Student: The binder covers a largely helical surface of a peptidoglycan-binding domain-containing protein from Roseobacteraceae, where hydrophobic side chains lie among polar and charged ones.

The target is: MTTLKNLCGAMAFACLVPPQFGHAGGKDGEFVIRGIGYQQCAYINQDYSQNNIKQMELASWISGYVTHTNKTTDAIVDWLPIGDTSQFAALVSILCKSQPSYQIQDVVAALGRHFEPYHVHNKGVFQVVKSESHQVAIRPETIEVVQGLLAAQGYLPKEDVDGEFGPKTSQAILKFQEKTGRIQKTGVPDILTLFALLDRNK

The starting minibinder is: MKKRYVVIQTKDGDFYIVPEDEYKDFLIEEFGTDDEEDFKLWEVELDEDDNLLYYILPFLRLFHPGKKVGIVPLKK

Computed backbone of the complex, before any changes:
């Protein structure tokens, strides 16, 4: 039994995590949600796309939520797959239409957990990948995951899964976007494309 | 151009997404009533070509495992 490494509180101030799980929040597990994450989806469902204040508020709130998640989740460097937090916020606003009574924090949390295949585990540098007038900030680790999903679905040869964005990967993304028929044909791995790639029913 | 749908949640927790101009006929056909008090209903506006619909359905399935989630009918 190693007590010094596991002690929480007054001795050495090392945190000892007891075998009880779920001690986050208050004594009854309660916690306060601050900011727009407290609001129900109905708050943004009417006018998000035309309301720059709500767009900024949500993106900023998500950035804070994700930063804390990155700091406190084992093995995670970045919970979000792309550098464009505003794209993730836009997807949250779309998903919020599914049930107006959801709290926005719960939609953010559910979407971020759903994106588990894209979670970043190694520090890397965002690179901007481009196709015509569109661009996305993305890391090589995440490009490799996207390529793996494209290859599994028959849009890219397996030997081309290498974490490097080039014409073959852009064309594979474009063919996926064209075949799906419901997303903009950008040729880059934007957030809507990333979400669509995880749909195992196709 | 935008298209409107009605999202219908039944008392059992199942979801249906139906074009706004068809949802009352759907309620009569599927459940034998158009009395909206038996359902939770809300409208969604989608961009042309119904692009947003294909993100809502997978999310409802993820968020509500074990519940039926359907479209009637899916426009192409």
């Amino acid at each position: 039994m190693t007590t010094l490494k596991n002690l929480c509180g007054a001795m050495a101030f090392a945190c000892l995590v007891p075998p009880q799980f779920g001690h986050a929040g208050g004594k009854d597990g309660e916690f306060v949600i601050r900011g727009i994450g407290y609001q129900q989806c109905a708050y943004i469902n009417q006018d998000y796309s035309q309301n720059n204040i709500k767009q900024m508020e949500l993106a900023s709130w998500i950035s804070g939520y994700v930063t804390h998640t990155n700091k406190t989740t084992d093995a995670i460097v970045d919970w979000l797959p792309i550098g464009d937090t505003s794209q993730f916020a836009a997807l949250v606003s779309i998903l919020c239409k599914s049930q107006p009574s959801y709290q926005i924090q719960d939609v953010v949390a559910a979407l971020g957990r759903h994106f588990e295949p894209y979670h970043v585990h190694n520090k890397g540098v965002f690179q901007v990948v481009k196709s015509e007038s569109h661009q996305v900030a993305i890391r090589p680790e995440t490009i490799e995951v996207v390529q793996g999903l494209l290859a599994a679905q028959g849009y890219l040869p397996k030997e081309d899964v290498d974490g490097e964005f080039g014409p073959k990967t852009s064309q594979a993304i474009l063919k996926f976007q064209e075949k799906t028929g419901r997303i903009q044909k950008t040729g880059v791995p934007d957030i809507l494309t990333l979400f669509a790639l995880l749909d195992r029913n196709k | 151009m935008k298209k409107r749908y009605v999202v219908i949640q039944t008392k059992d927790g199942d979801f249906y997404i139906v074009p706004e101009d068809e949802y009352k006929d759907f309620l009569i056909e599927e459940f034998g009533t158009d009395d909206e008090e038996d359902f939770k209903l809300w409208e969604v506006e989608l961009d042309e070509d119904d692009n947003l619909l294909y993100y809502i359905l997978p999310f409802l399935r993820l968020f509500h495992p074990g519940k039926k989630v359907g479209i009637v009918p899916l426009k192409k």

How do they meet?

Tutor: Mostly through the binder's second helix. Its Tyr55 rests on target Ile183, Leu192 and Phe195, and its Phe59 on target Leu95, Val107 and Ala110. From the binder's third strand, Trp42 hydrogen-bonds to the target backbone. All structures and binding effects here are computed, and only experiments could confirm them.

Student: What does D49N/N51P do?

Tutor: The predicted effect is negative. Binder Asn51, in helix 2, lies against target Arg182, which loop residue Asp49 just grazes. The variant has no reliable placement on the target. Proline may disturb the helix, but the lost negative charge could also matter.

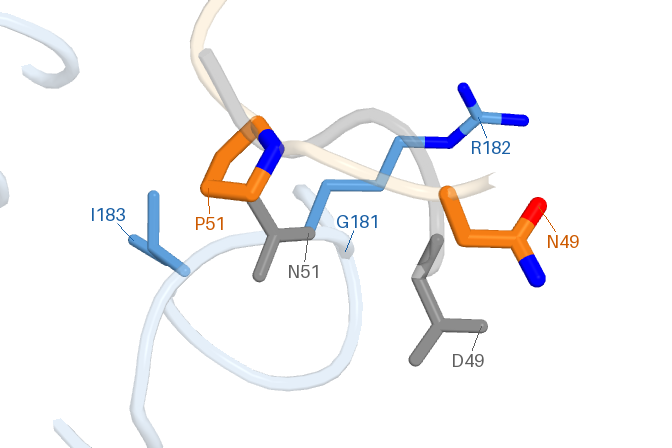
D49N/N51P near target Gly181, Arg182 and Ile183, with old side chains gray, new ones orange and target residues blue. Only one of the repeated predictions is pictured each time, with dashes for its possible hydrogen bonds; the text counts only contacts that most of the models share.

Student: And F59Y/F63L, both in helix 2?

Tutor: It comes out behind the starting design in the prediction. Binder Phe59 has hydrophobic partners, while Phe63 meets target Tyr102, Asp106 and Ala110. The new contacts are uncertain, though burying a tyrosine hydroxyl could be costly.

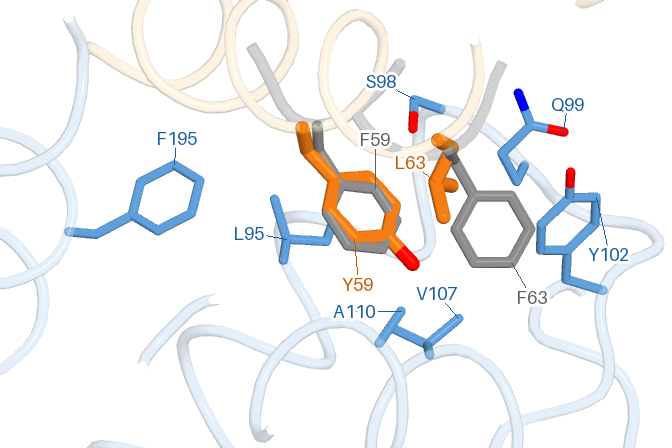
F59Y/F63L with target Leu95, Tyr102, Val107 and Ala110.

Student: What about F63W/K75Q?

Tutor: Predicted affinity is lower. The binder's loop residue Lys75 has no lasting target contact, so I suspect tryptophan is too bulky beside target Tyr102. No trustworthy bound structure emerges to check that.

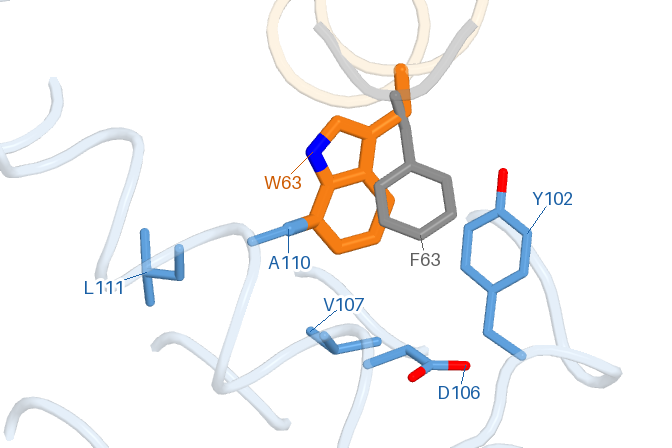
F63W beside target Tyr102, Asp106 and Ala110.

Student: How does L62K/P73K fare?

Tutor: It is inferior by the score. Binder Leu62 leans from helix 2 onto target His114, whereas Pro73, in a loop, has no regular partner. Lysine may suit that packing poorly, but how this variant docks is unresolved.

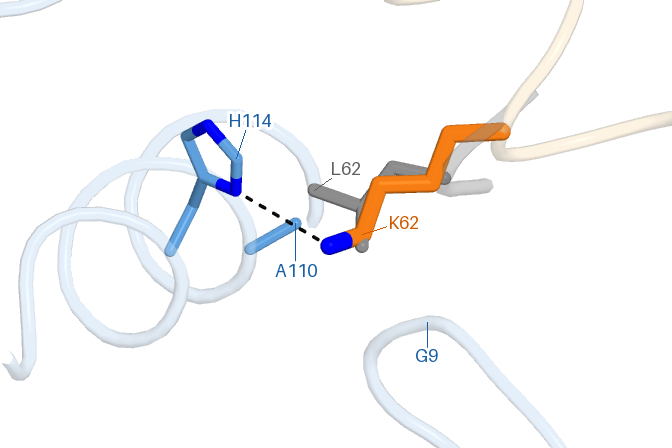
L62K near target Ala110 and His114.

Student: What happens with F15L/N51S?

Tutor: It comes out ahead in the prediction and becomes the reference, the design that subsequent variants build on and are compared with. In binder strand 2, Leu15 gives up phenylalanine's faint contact with target Ser98 and Gln99, and Ser51 only brushes target Arg182. Binder Gln9 also loses its hydrogen bond to target Gln99, while Val44 gains contact with target Ser98 and Trp42 stops packing there. These shifts don't readily explain the gain.

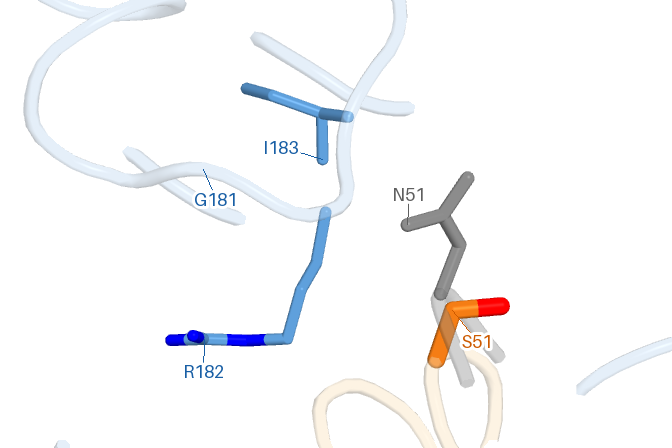
N51S beside target Gly181, Arg182 and Ile183.

Student: And W42M/L62M?

Tutor: It is expected to reduce affinity sharply. In the reference, binder Trp42 hydrogen-bonds to the backbone of target Ser98 and covers Gln99 and Pro100. Methionine's side chain cannot donate that bond, a plausible cause. However, binder Leu62 changes too, and the variant cannot be placed with confidence.

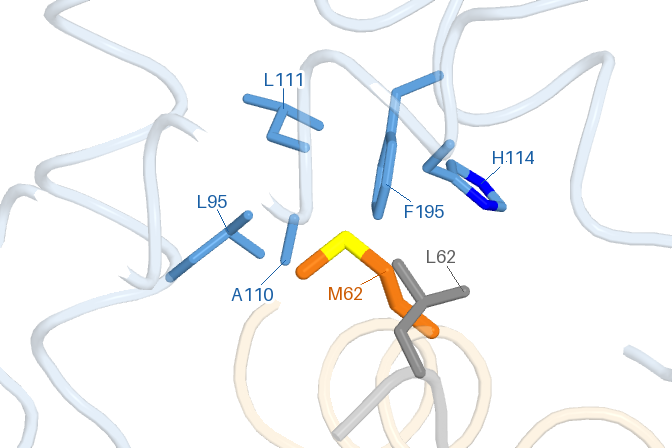
L62M among target Ala110, His114 and Phe195.

Student: What comes of L52E/P58I?

Tutor: Predicted affinity is much higher, making this the reference. Both mutations lie in helix 2. Leu52 simply rests against target Lys97, whereas Glu52 adds a salt bridge to it and reaches target Ile94. Ile58 keeps proline's partners, target Phe195 and Asp199, and binder Tyr54 gains contact with target Ala196 and a hydrogen bond to Asp199. Charge pairing and a more regular helix may both contribute.

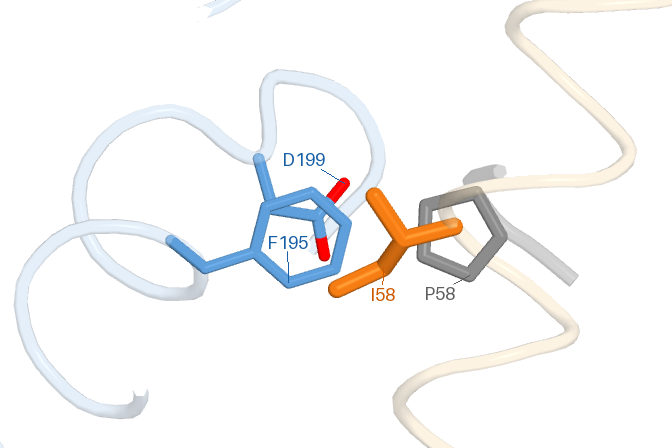
P58I with target Phe195 and Asp199.

Student: How about E52D/Y55L?

Tutor: This one falls behind in the prediction. Binder Asp52 keeps the salt bridge but no longer packs against target Lys97, and Leu55 loses target Ile183. Binder Tyr54's hydrogen bond also disappears. Both replacements may lack reach.

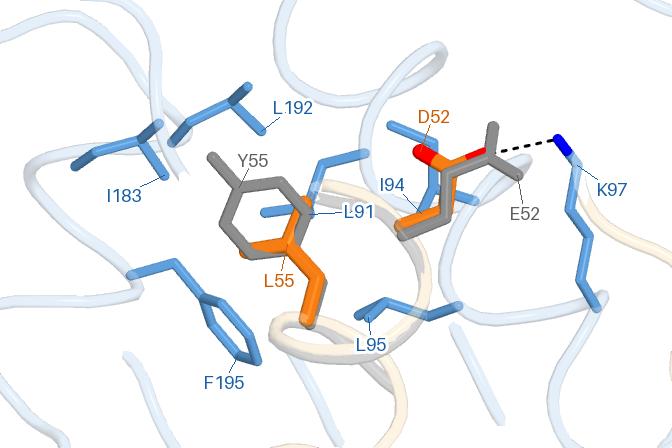
E52D/Y55L with target Ile94, Lys97, Ile183, Leu192 and Phe195.

Student: And E52D/I58V?

Tutor: The predicted effect is again negative. Asp52 loses the same packing, while Val58 retains target Phe195 and Asp199. New contacts, including a hydrogen bond from binder Asp50's backbone to target Arg182, apparently don't compensate. Glutamate's length seems useful, although neither variant isolates it.

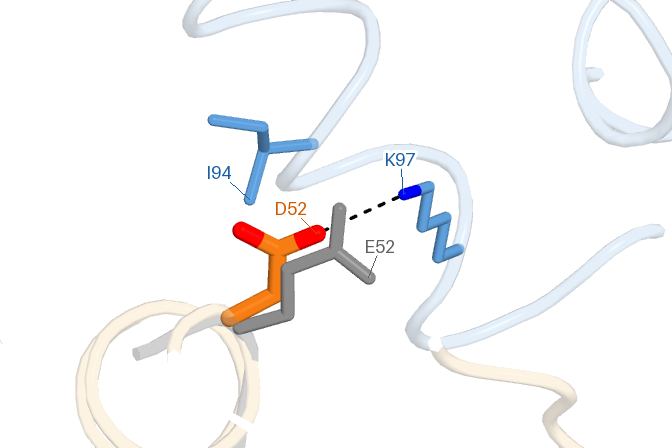
E52D beside target Ile94 and Lys97.

Student: What does D47N/L60R do?

Tutor: It is far inferior by the score. In helix 2, Arg60 keeps leucine's contact with target Ser98 and adds a hydrogen bond to Tyr102. But binder loop position 47 loses its charge and its light touch on target Lys97, Glu52 stops packing there, and Trp42's hydrogen bond shifts from target Ser98 to Lys97. That rearrangement may outweigh the added bonding.

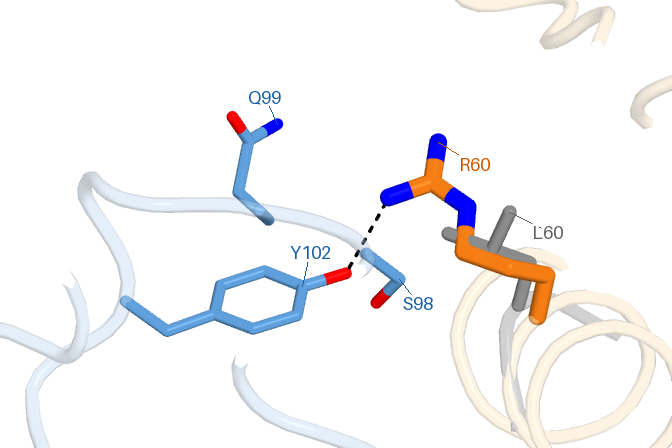
L60R near target Ser98, Gln99 and Tyr102.

Student: What about E43N/F63A?

Tutor: It is expected to enhance affinity, and both mutations carry forward. Binder position 43, in strand 3, skims target Pro100 before and after. Ala63 gives up phenylalanine's packing on target Tyr102 and Ala110, now scarcely reaching the tyrosine. The contacts offer no clear reason, though perhaps a large side chain crowds this spot.

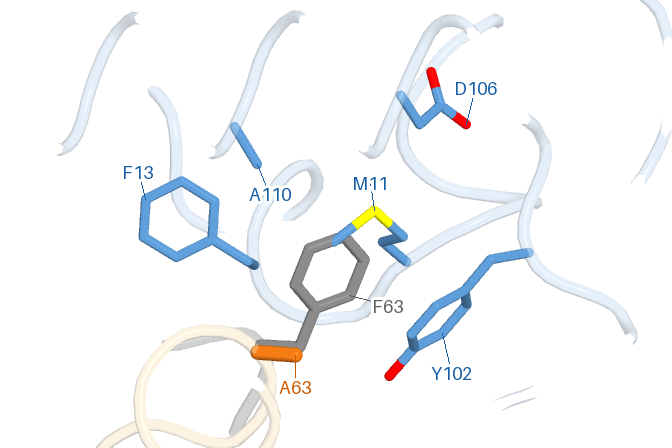
F63A with target Tyr102, Asp106 and Ala110.

Student: And E52K/F59Y?

Tutor: Predicted affinity is far lower. Binder Lys52 loses the salt bridge and brings a like charge toward target Lys97. Tyr59 trades target Tyr102 and Val107 for His114 and Phe195, possibly to accommodate its hydroxyl. Either could hurt, despite a new salt bridge from binder Arg61 to target Asp199.

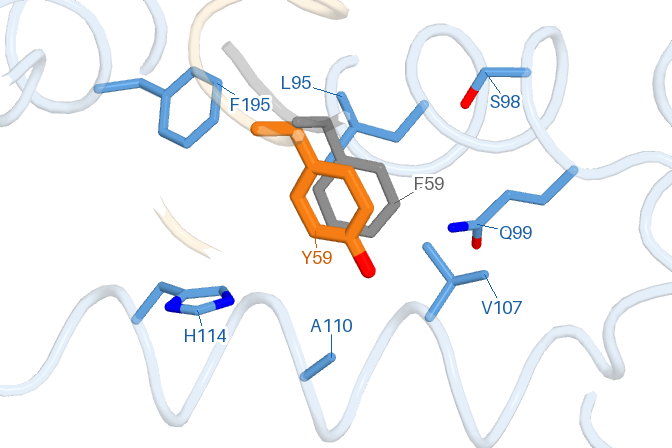
F59Y among target Leu95, Val107, Ala110, His114 and Phe195.

Student: How does Y55R/A63L compare?

Tutor: It comes out behind in the prediction. Binder Arg55 loses target Ile183 and puts a charge among Ile94, Leu192 and Phe195, probably an unfavorable setting. Leu63 settles against target Gln99 and Tyr102 while binder Phe59 loses Tyr102, which would fit the idea of crowding.

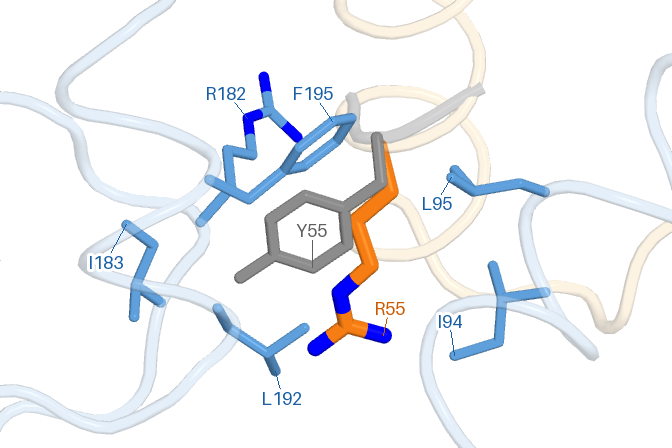
Y55R among target Ile94, Ile183, Leu192 and Phe195.

Student: What happens with W42M/R61Q?

Tutor: The predicted effect is strongly negative. Binder Met42 touches target Pro100 but loses Gln99 and the backbone hydrogen bond. In helix 2, Gln61 only grazes target Asn201, where arginine packs, and binder Phe59 loses target Tyr102 and Val107. Both W42M variants fall steeply, suggesting tryptophan matters, though it never changes alone.

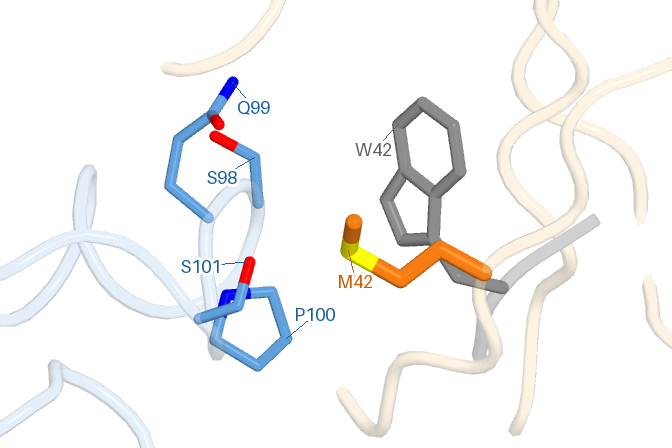
W42M beside target Ser98, Gln99 and Pro100.

Student: And L46V/Y55F?

Tutor: It is superior by the score and becomes the reference. Val46, in binder strand 3, loses leucine's contact with target Lys97. Phe55 lets go of target Ile94 but keeps Ile183, Leu192 and Phe195. Lost contacts hardly explain a gain, but a ring without a hydroxyl may suit this hydrophobic patch better.

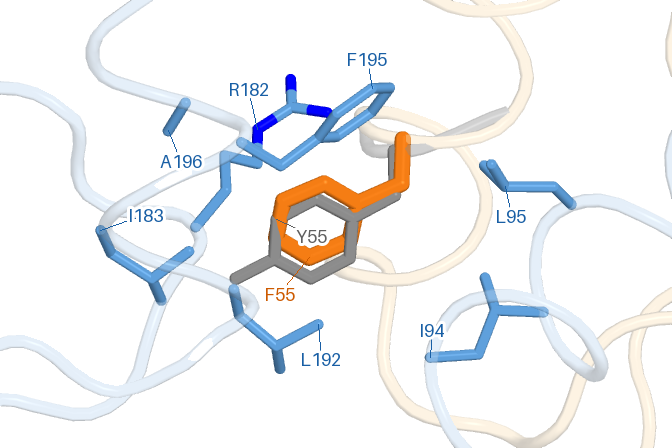
Y55F with target Ile94, Ile183, Leu192 and Phe195.

Student: What about E45Q/I56S?

Tutor: It is expected to reduce affinity greatly. Binder position 45, in strand 3, stays at the fringe of target Lys97. Ile56, in helix 2, sits against target Lys97 and Ser98, whereas serine hardly reaches Ile94 and Ser98. Binder Asp47 also loses a salt bridge to Lys97, and binder Lys2 approaches that positive charge. Lost hydrophobic bulk is a likely contributor.

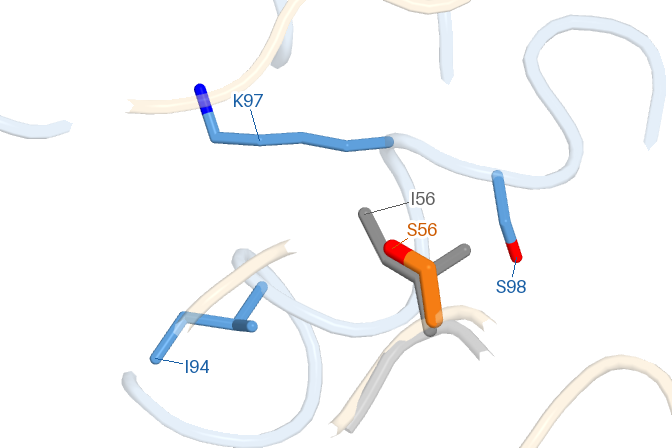
I56S near target Ile94, Lys97 and Ser98.

Student: Which design is best overall?

Tutor: The one carrying F15L/E43N/L46V/N51S/L52E/Y55F/P58I/F63A. Its predicted affinity is far higher than the starting design's, and its interface is modelled with confidence.

Its sequence is: MKKRYVVIQTKDGDLYIVPEDEYKDFLIEEFGTDDEEDFKLWNVEVDEDDSELYFILIFLRLAHPGKKVGIVPLKK

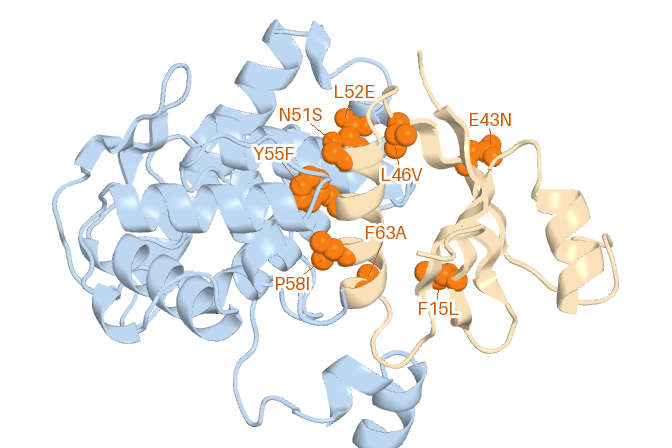
The final complex, with the target pale blue, the binder pale orange and side chains that differ from the start as orange spheres.

Student: So what does this target want from a binder?

Tutor: The predictions favor a helix with a hydrophobic face: Phe55 on target Ile183, Leu192 and Phe195, and Phe59 on target Leu95, Tyr102, Val107 and Ala110, supported by binder Ile56, Ile58, Leu60 and Leu62. Alongside, they favor binder Glu52 and Asp47 pairing with target Lys97, Trp42 bonding to the target backbone, and small side chains at binder positions 51 and 63.

They disfavor binders with positive charge at 52, 55, 60 or 62, tyrosine at 59, proline at 51 or 58, or smaller side chains at 42, 52 and 56. Because the mutations come in pairs, each single-position preference remains an inference.